Side-chain replacements in a nanobody against 3-oxoacyl-[acyl-carrier-protein] reductase

The surface of 3-oxoacyl-[acyl-carrier-protein] reductase covered by the nanobody consisted mainly of loops and helices. All structures were predicted, and every outcome was computed from them rather than measured.

Target sequence: MSEADFEGRTVLVTGGSRGIGRACCLRLGKAGARVAVNYHSRADDALETARQVEALGAEAMTVQANVADETSVADMVARVNERLGSIDMLVNNAGIFEYVDHEHATLEHWKRTIEVNLTGLYIVTWAVKPQMIEKKFGRIVNMSSISALRPRPYGIAYAASKAGMIAFTQSTADALVSHNIRVNAVAPGLIETEIIDDVDQPTIDRLIDQTPMKRIGTPDEIADVVHYLLSEASRFMTGQTLVASGGRVMLP

Starting nanobody: EVQLVESGGGLVQPGGSLRLSCAASGFTLGNVVIGWFRQAPGQEREFVALIFGATGVADYEDSAKGRFTISRDNAKNTVYLQMNSLKPEDTGVYFCAAKVAIPDTDLVVDYWGQGTQVTVSS

Residues were numbered sequentially along each chain, not by an antibody scheme. Each variant was compared with the parent sequence, the best design up to that point.

1. T28I+T55Y replaced threonines in CDR1 and CDR2, whose contacts were unknown because the starting nanobody could not be placed reliably on the target. The pair was computed to be unfavorable. Placement remained uncertain, leaving no structural explanation.

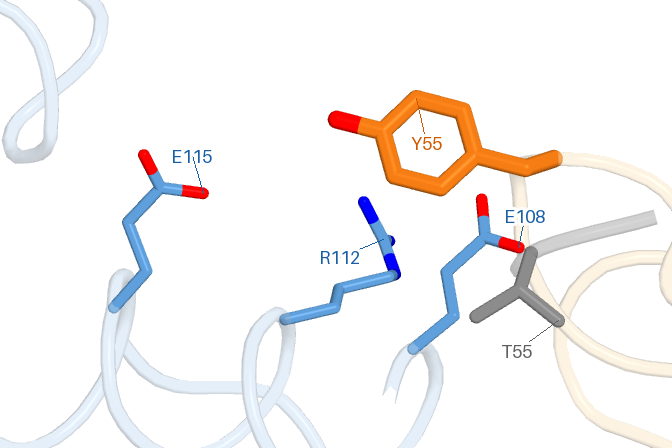
T55Y near target Glu108, Arg112 and Glu115, with the old binder laid onto the new pose (old side chain gray, new orange, target residues blue). The close-ups each come from a single predicted structure, whose polar contacts are dashed; the text counts only contacts that most of the models share.

2. F27L+F52L exchanged phenylalanines in CDR1 and CDR2, neither with assignable contacts, for leucines. The computed effect was about neutral, and the parent sequence was kept. With the binding mode still unresolved, this said little about either ring.

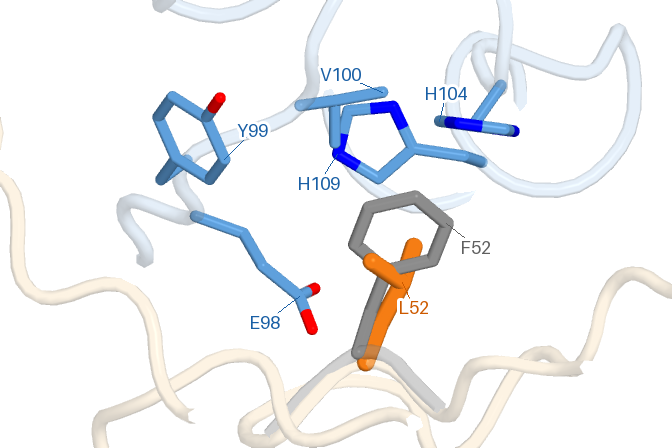
F52L with target Glu98, Tyr99, Val100, His104 and His109.

3. V57P put proline in place of a CDR2 valine whose partners were likewise undefined. The prediction was essentially unchanged, no dependable orientation emerged, and the valine stayed.

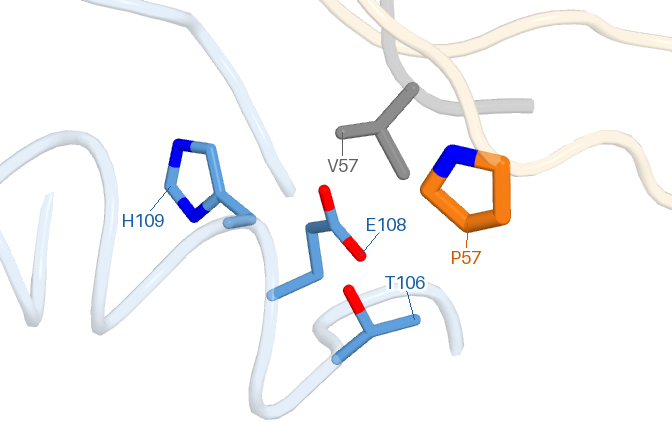
V57P with target Thr106, Glu108 and His109.

4. A101G removed a methyl group from CDR3, at a position with no established contacts. This was computed to be strongly favorable, and the variant became the parent sequence. The nanobody now adopted a defined pose, with its Gly101 just grazing target Phe97 and Tyr99. Glycine may have provided the clearance or backbone freedom for the loop to settle beside these rings.

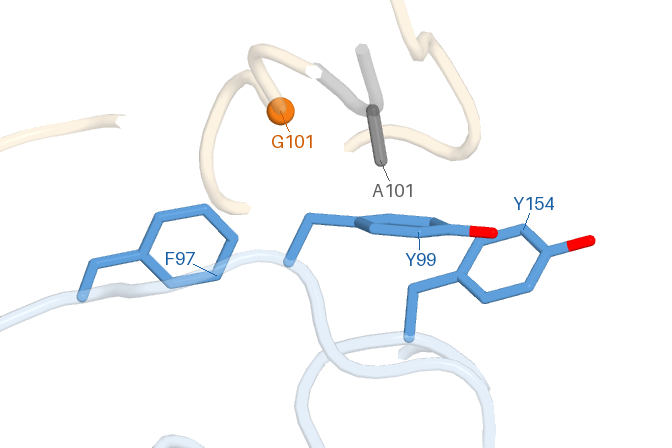
A101G with target Phe97, Tyr99 and Tyr154.

5. F52S+D59S altered CDR2, where Phe52 had rested against target Glu98, Val100 and His109, and binder Asp59 had hydrogen-bonded to target His104. The computed outcome was unfavorable. Ser52 formed a hydrogen bond to target Glu98, but Ser59 found no stable partner, and binder Ala54 left target Ile96. The new bond apparently did not offset the combined losses.

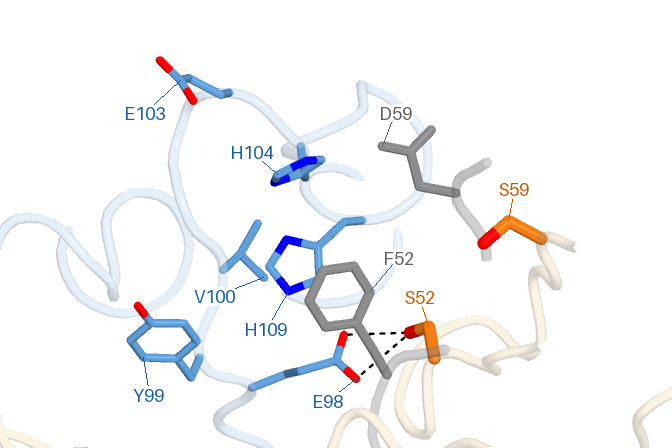
F52S+D59S with target Glu98, Val100, His104 and His109.

6. V32A+L107E changed a CDR1 valine without persistent contacts and a CDR3 leucine lying against target Val199, Thr203 and Leu207. Computed to be favorable, both replacements were carried forward. Glu107 kept contact with target Leu207 and formed a salt bridge with neighboring Arg206. Ala32 only brushed target Tyr99, but binder Gly30 gained a backbone hydrogen bond to that tyrosine and binder Val33 packed against it. Charge pairing, closer seating of CDR1 or both may have outweighed contacts lost at target Arg42 and His104.

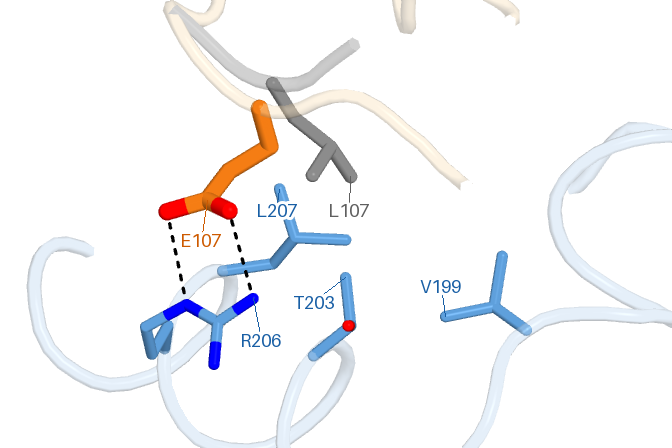
L107E with target Val199, Thr203, Arg206 and Leu207.

7. I102F+P103A replaced adjacent CDR3 residues that had touched target Leu207 and Phe97, respectively. The combination was computed to be favorable and entered the parent sequence. Phe102 spanned target Ile196 and Leu207, while Ala103 met target Phe97 and Tyr158. The backbones of binder Ala103 and Asp104 gained hydrogen bonds to target Ser147 and Arg248, respectively. Broader hydrophobic coverage and release of the proline constraint were both plausible causes.

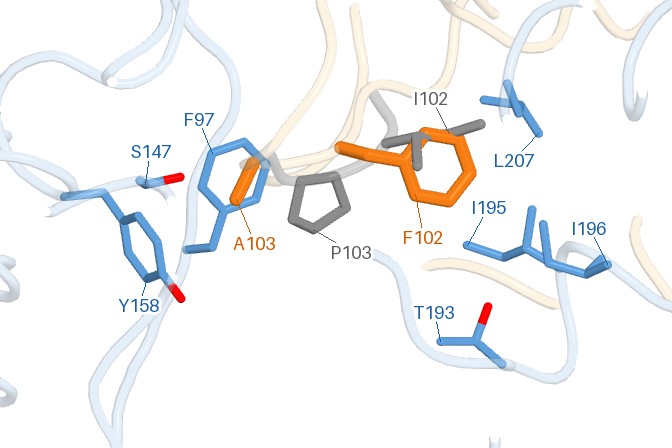
I102F+P103A with target Phe97, Ser147, Tyr158, Ile196 and Leu207.

8. F52L+G101M changed Phe52, by then against target Val100, Asp101 and His104, and the glycine skirting target Phe97 and Tyr99. The prediction was strongly unfavorable. Leu52 traded target Asp101 for Tyr99, and Met101 contacted target Phe97, Tyr99 and Tyr154. Hydrogen bonds to target Asp198 and Arg112 disappeared, suggesting that the added bulk, the missing ring or both disturbed the wider fit.

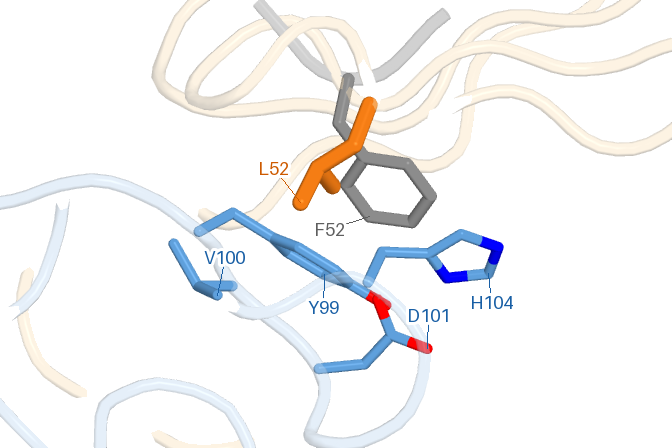
F52L with target Tyr99, Val100, Asp101 and His104.

9. V57K+F102I put a charge on the CDR2 position adjoining target His104 and removed the CDR3 ring covering target Ile196 and Leu207. Together they were computed to be highly unfavorable. The nanobody shifted, leaving its Lys57 in marginal contact with target Asp101 and Glu103, and its Ile102 against target Arg42. Either loss of packing could have prompted the move.

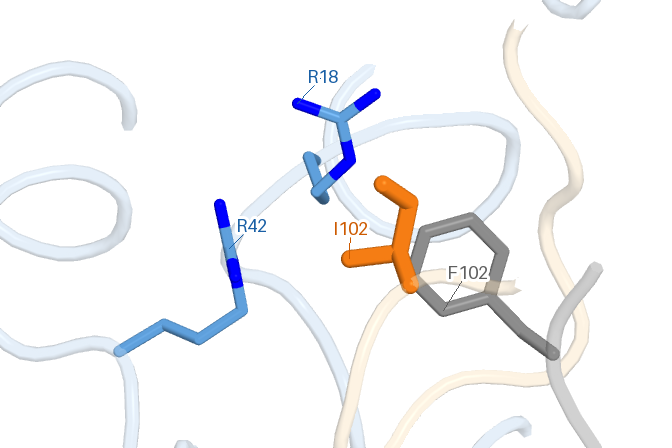
F102I with target Arg18 and Arg42, the old binder laid onto the new pose.

10. G101A restored the methyl group where glycine had lightly touched target Phe97 and Tyr99. It was computed to be unfavorable. Although Ala101 packed against target Tyr99 and binder Thr55 reached target Val100, the result agreed with variant 4: room or flexibility here seemed worth more than added contact.

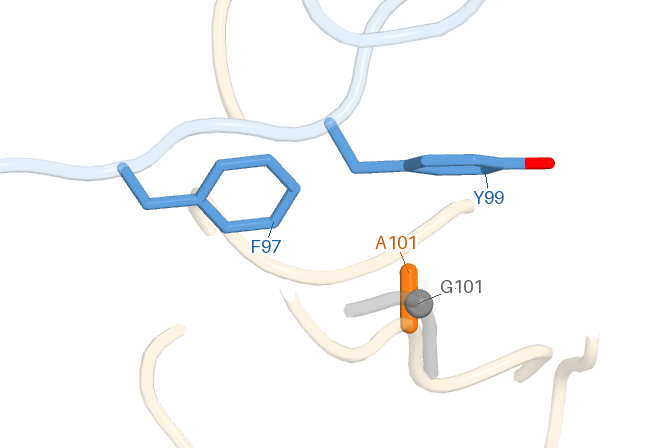
G101A with target Phe97 and Tyr99.

11. G101W+A103L enlarged the same glycine and the CDR3 alanine that had contacted target Phe97, Tyr158 and Ser147. A strongly unfavorable effect was computed. Trp101 lay against target Tyr99 and Leu103 kept both aromatic partners, but the binder's backbone bonds to target Ser147 and Arg248 were lost. Crowding from either side chain probably distorted the loop.

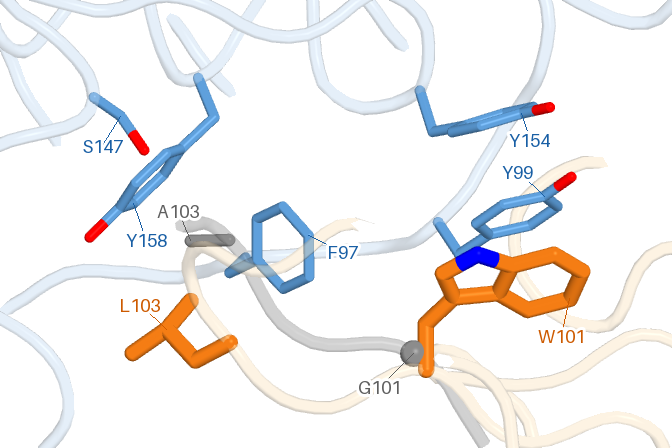
G101W+A103L with target Phe97, Tyr99, Ser147, Tyr154 and Tyr158.

12. D104Y+E107V removed two CDR3 carboxylates. Asp104 had hydrogen-bonded to target Ser145 and Ser147, and Glu107 had paired with target Arg206. The variant was computed to be markedly unfavorable. Tyr104 met target Ile20, Ser145 and Pro188, while Val107 touched target Leu207 and bonded through its backbone to target Tyr154. These contacts seemed poor substitutes for the serine bonds and salt bridge.

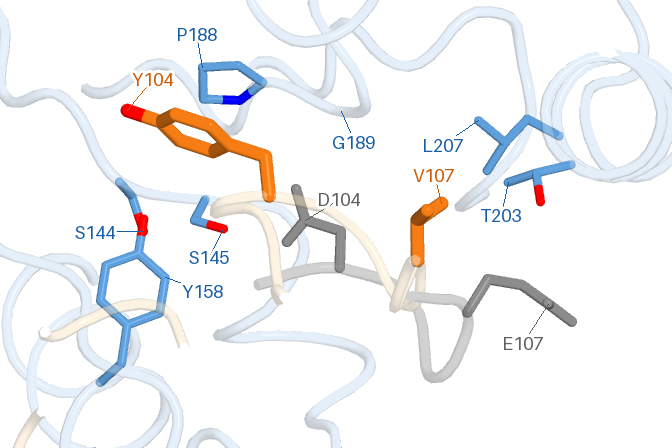
D104Y+E107V with target Ser145, Tyr158, Pro188, Thr203 and Leu207.

13. F52R placed a cation where the CDR2 ring had lain against target Val100, Asp101 and His104. On its own, it was computed to be strongly unfavorable. Arg52 formed a salt bridge with target Asp101 and a hydrogen bond to target His104, yet the pose moved, separating binder Thr55 and Asp59 from target His109 and His104, respectively. The ring probably positioned CDR2 better than the new polar links could.

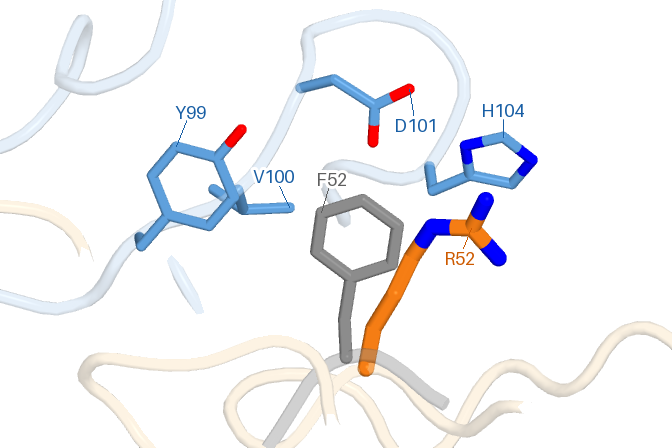
F52R with target Tyr99, Val100, Asp101 and His104.

14. N31D+D106E charged a CDR1 asparagine that had skimmed target Phe97, Glu98 and Tyr99, and lengthened a CDR3 aspartate that had paired with target Arg152 beside Pro153. The computed result was highly unfavorable, and the nanobody could no longer be placed reliably. Repulsion from target Glu98 or a misaligned salt bridge was conceivable, but no contacts were available to distinguish them.

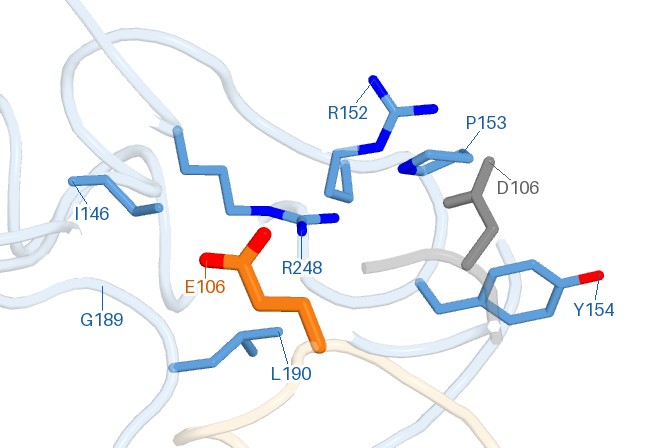
D106E with target Arg152, Pro153 and Arg248, the variant laid onto the earlier design's pose.

15. T105D added a carboxylate to CDR3, where threonine had made only glancing contact with target Arg152, Leu190, Leu207 and Arg248. The replacement was computed to be strongly unfavorable. Asp105 gained a salt bridge with target Arg248, while binder Glu107 lost its packing against target Arg206. These changes did not readily explain so large an effect, although desolvation or repulsion within an already acidic loop might have contributed.

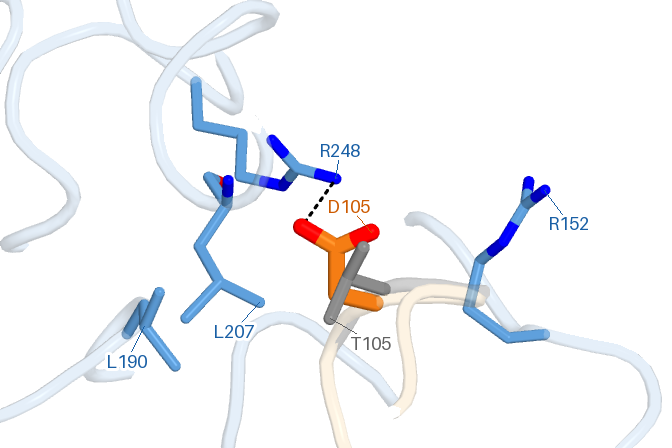
T105D with target Arg152, Leu190, Leu207 and Arg248.

16. N31F+F52L replaced the asparagine bordering target Phe97, Glu98 and Tyr99 and the ring on target Val100, Asp101 and His104. The pair was computed to be markedly unfavorable. Phe31 engaged target Phe97 and Ile195, but Leu52 did not reach target Asp101, and binder Val109 left target Val199. Either replacement might have unsettled the interface.

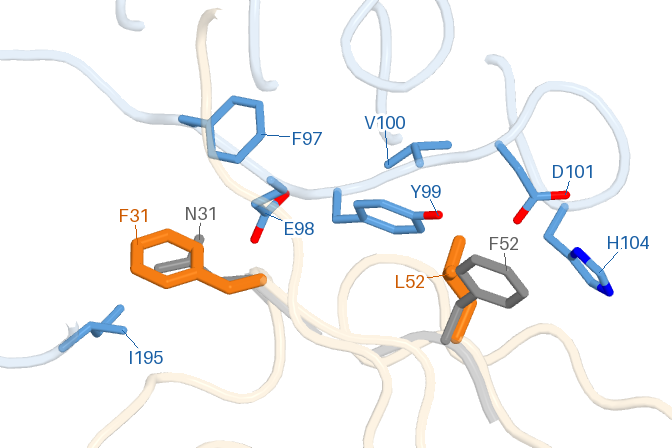
N31F+F52L with target Phe97, Val100, Asp101, His104 and Ile195.

The best design overall was variant 7, carrying V32A+A101G+I102F+P103A+L107E. It had a confidently predicted interface and was computed to be far more favorable than the start.

Final nanobody: EVQLVESGGGLVQPGGSLRLSCAASGFTLGNAVIGWFRQAPGQEREFVALIFGATGVADYEDSAKGRFTISRDNAKNTVYLQMNSLKPEDTGVYFCAAKVGFADTDEVVDYWGQGTQVTVSS

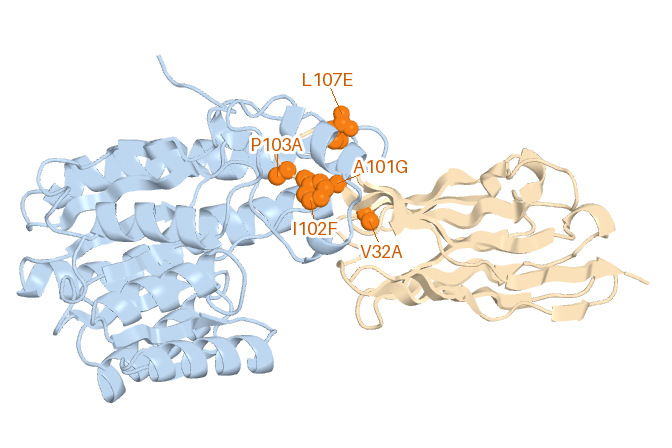
The whole final complex, with the target pale blue, the nanobody pale orange and side chains differing from the start as orange spheres.

The predictions favored an interface carried chiefly by CDR3, with glycine at binder position 101 beside target Phe97 and Tyr99. Paired replacements also supported an aromatic residue at 102 for target Ile196 and Leu207, a small alanine at 103, and carboxylates at 104, 106 and 107 facing target Ser145/Ser147, Arg152 and Arg206, respectively. Outside CDR3, the preferred design held its CDR1 backbone against target Tyr99 and gathered aromatic Phe52, nonpolar Val57 and hydrogen-bonding Asp59 around target His104.

The predictions disfavored added bulk at binder position 101, another acid at 105 and, once a pose was defined, every variant lacking Phe52. New salt bridges or extra packing were often not enough when existing contacts were disturbed.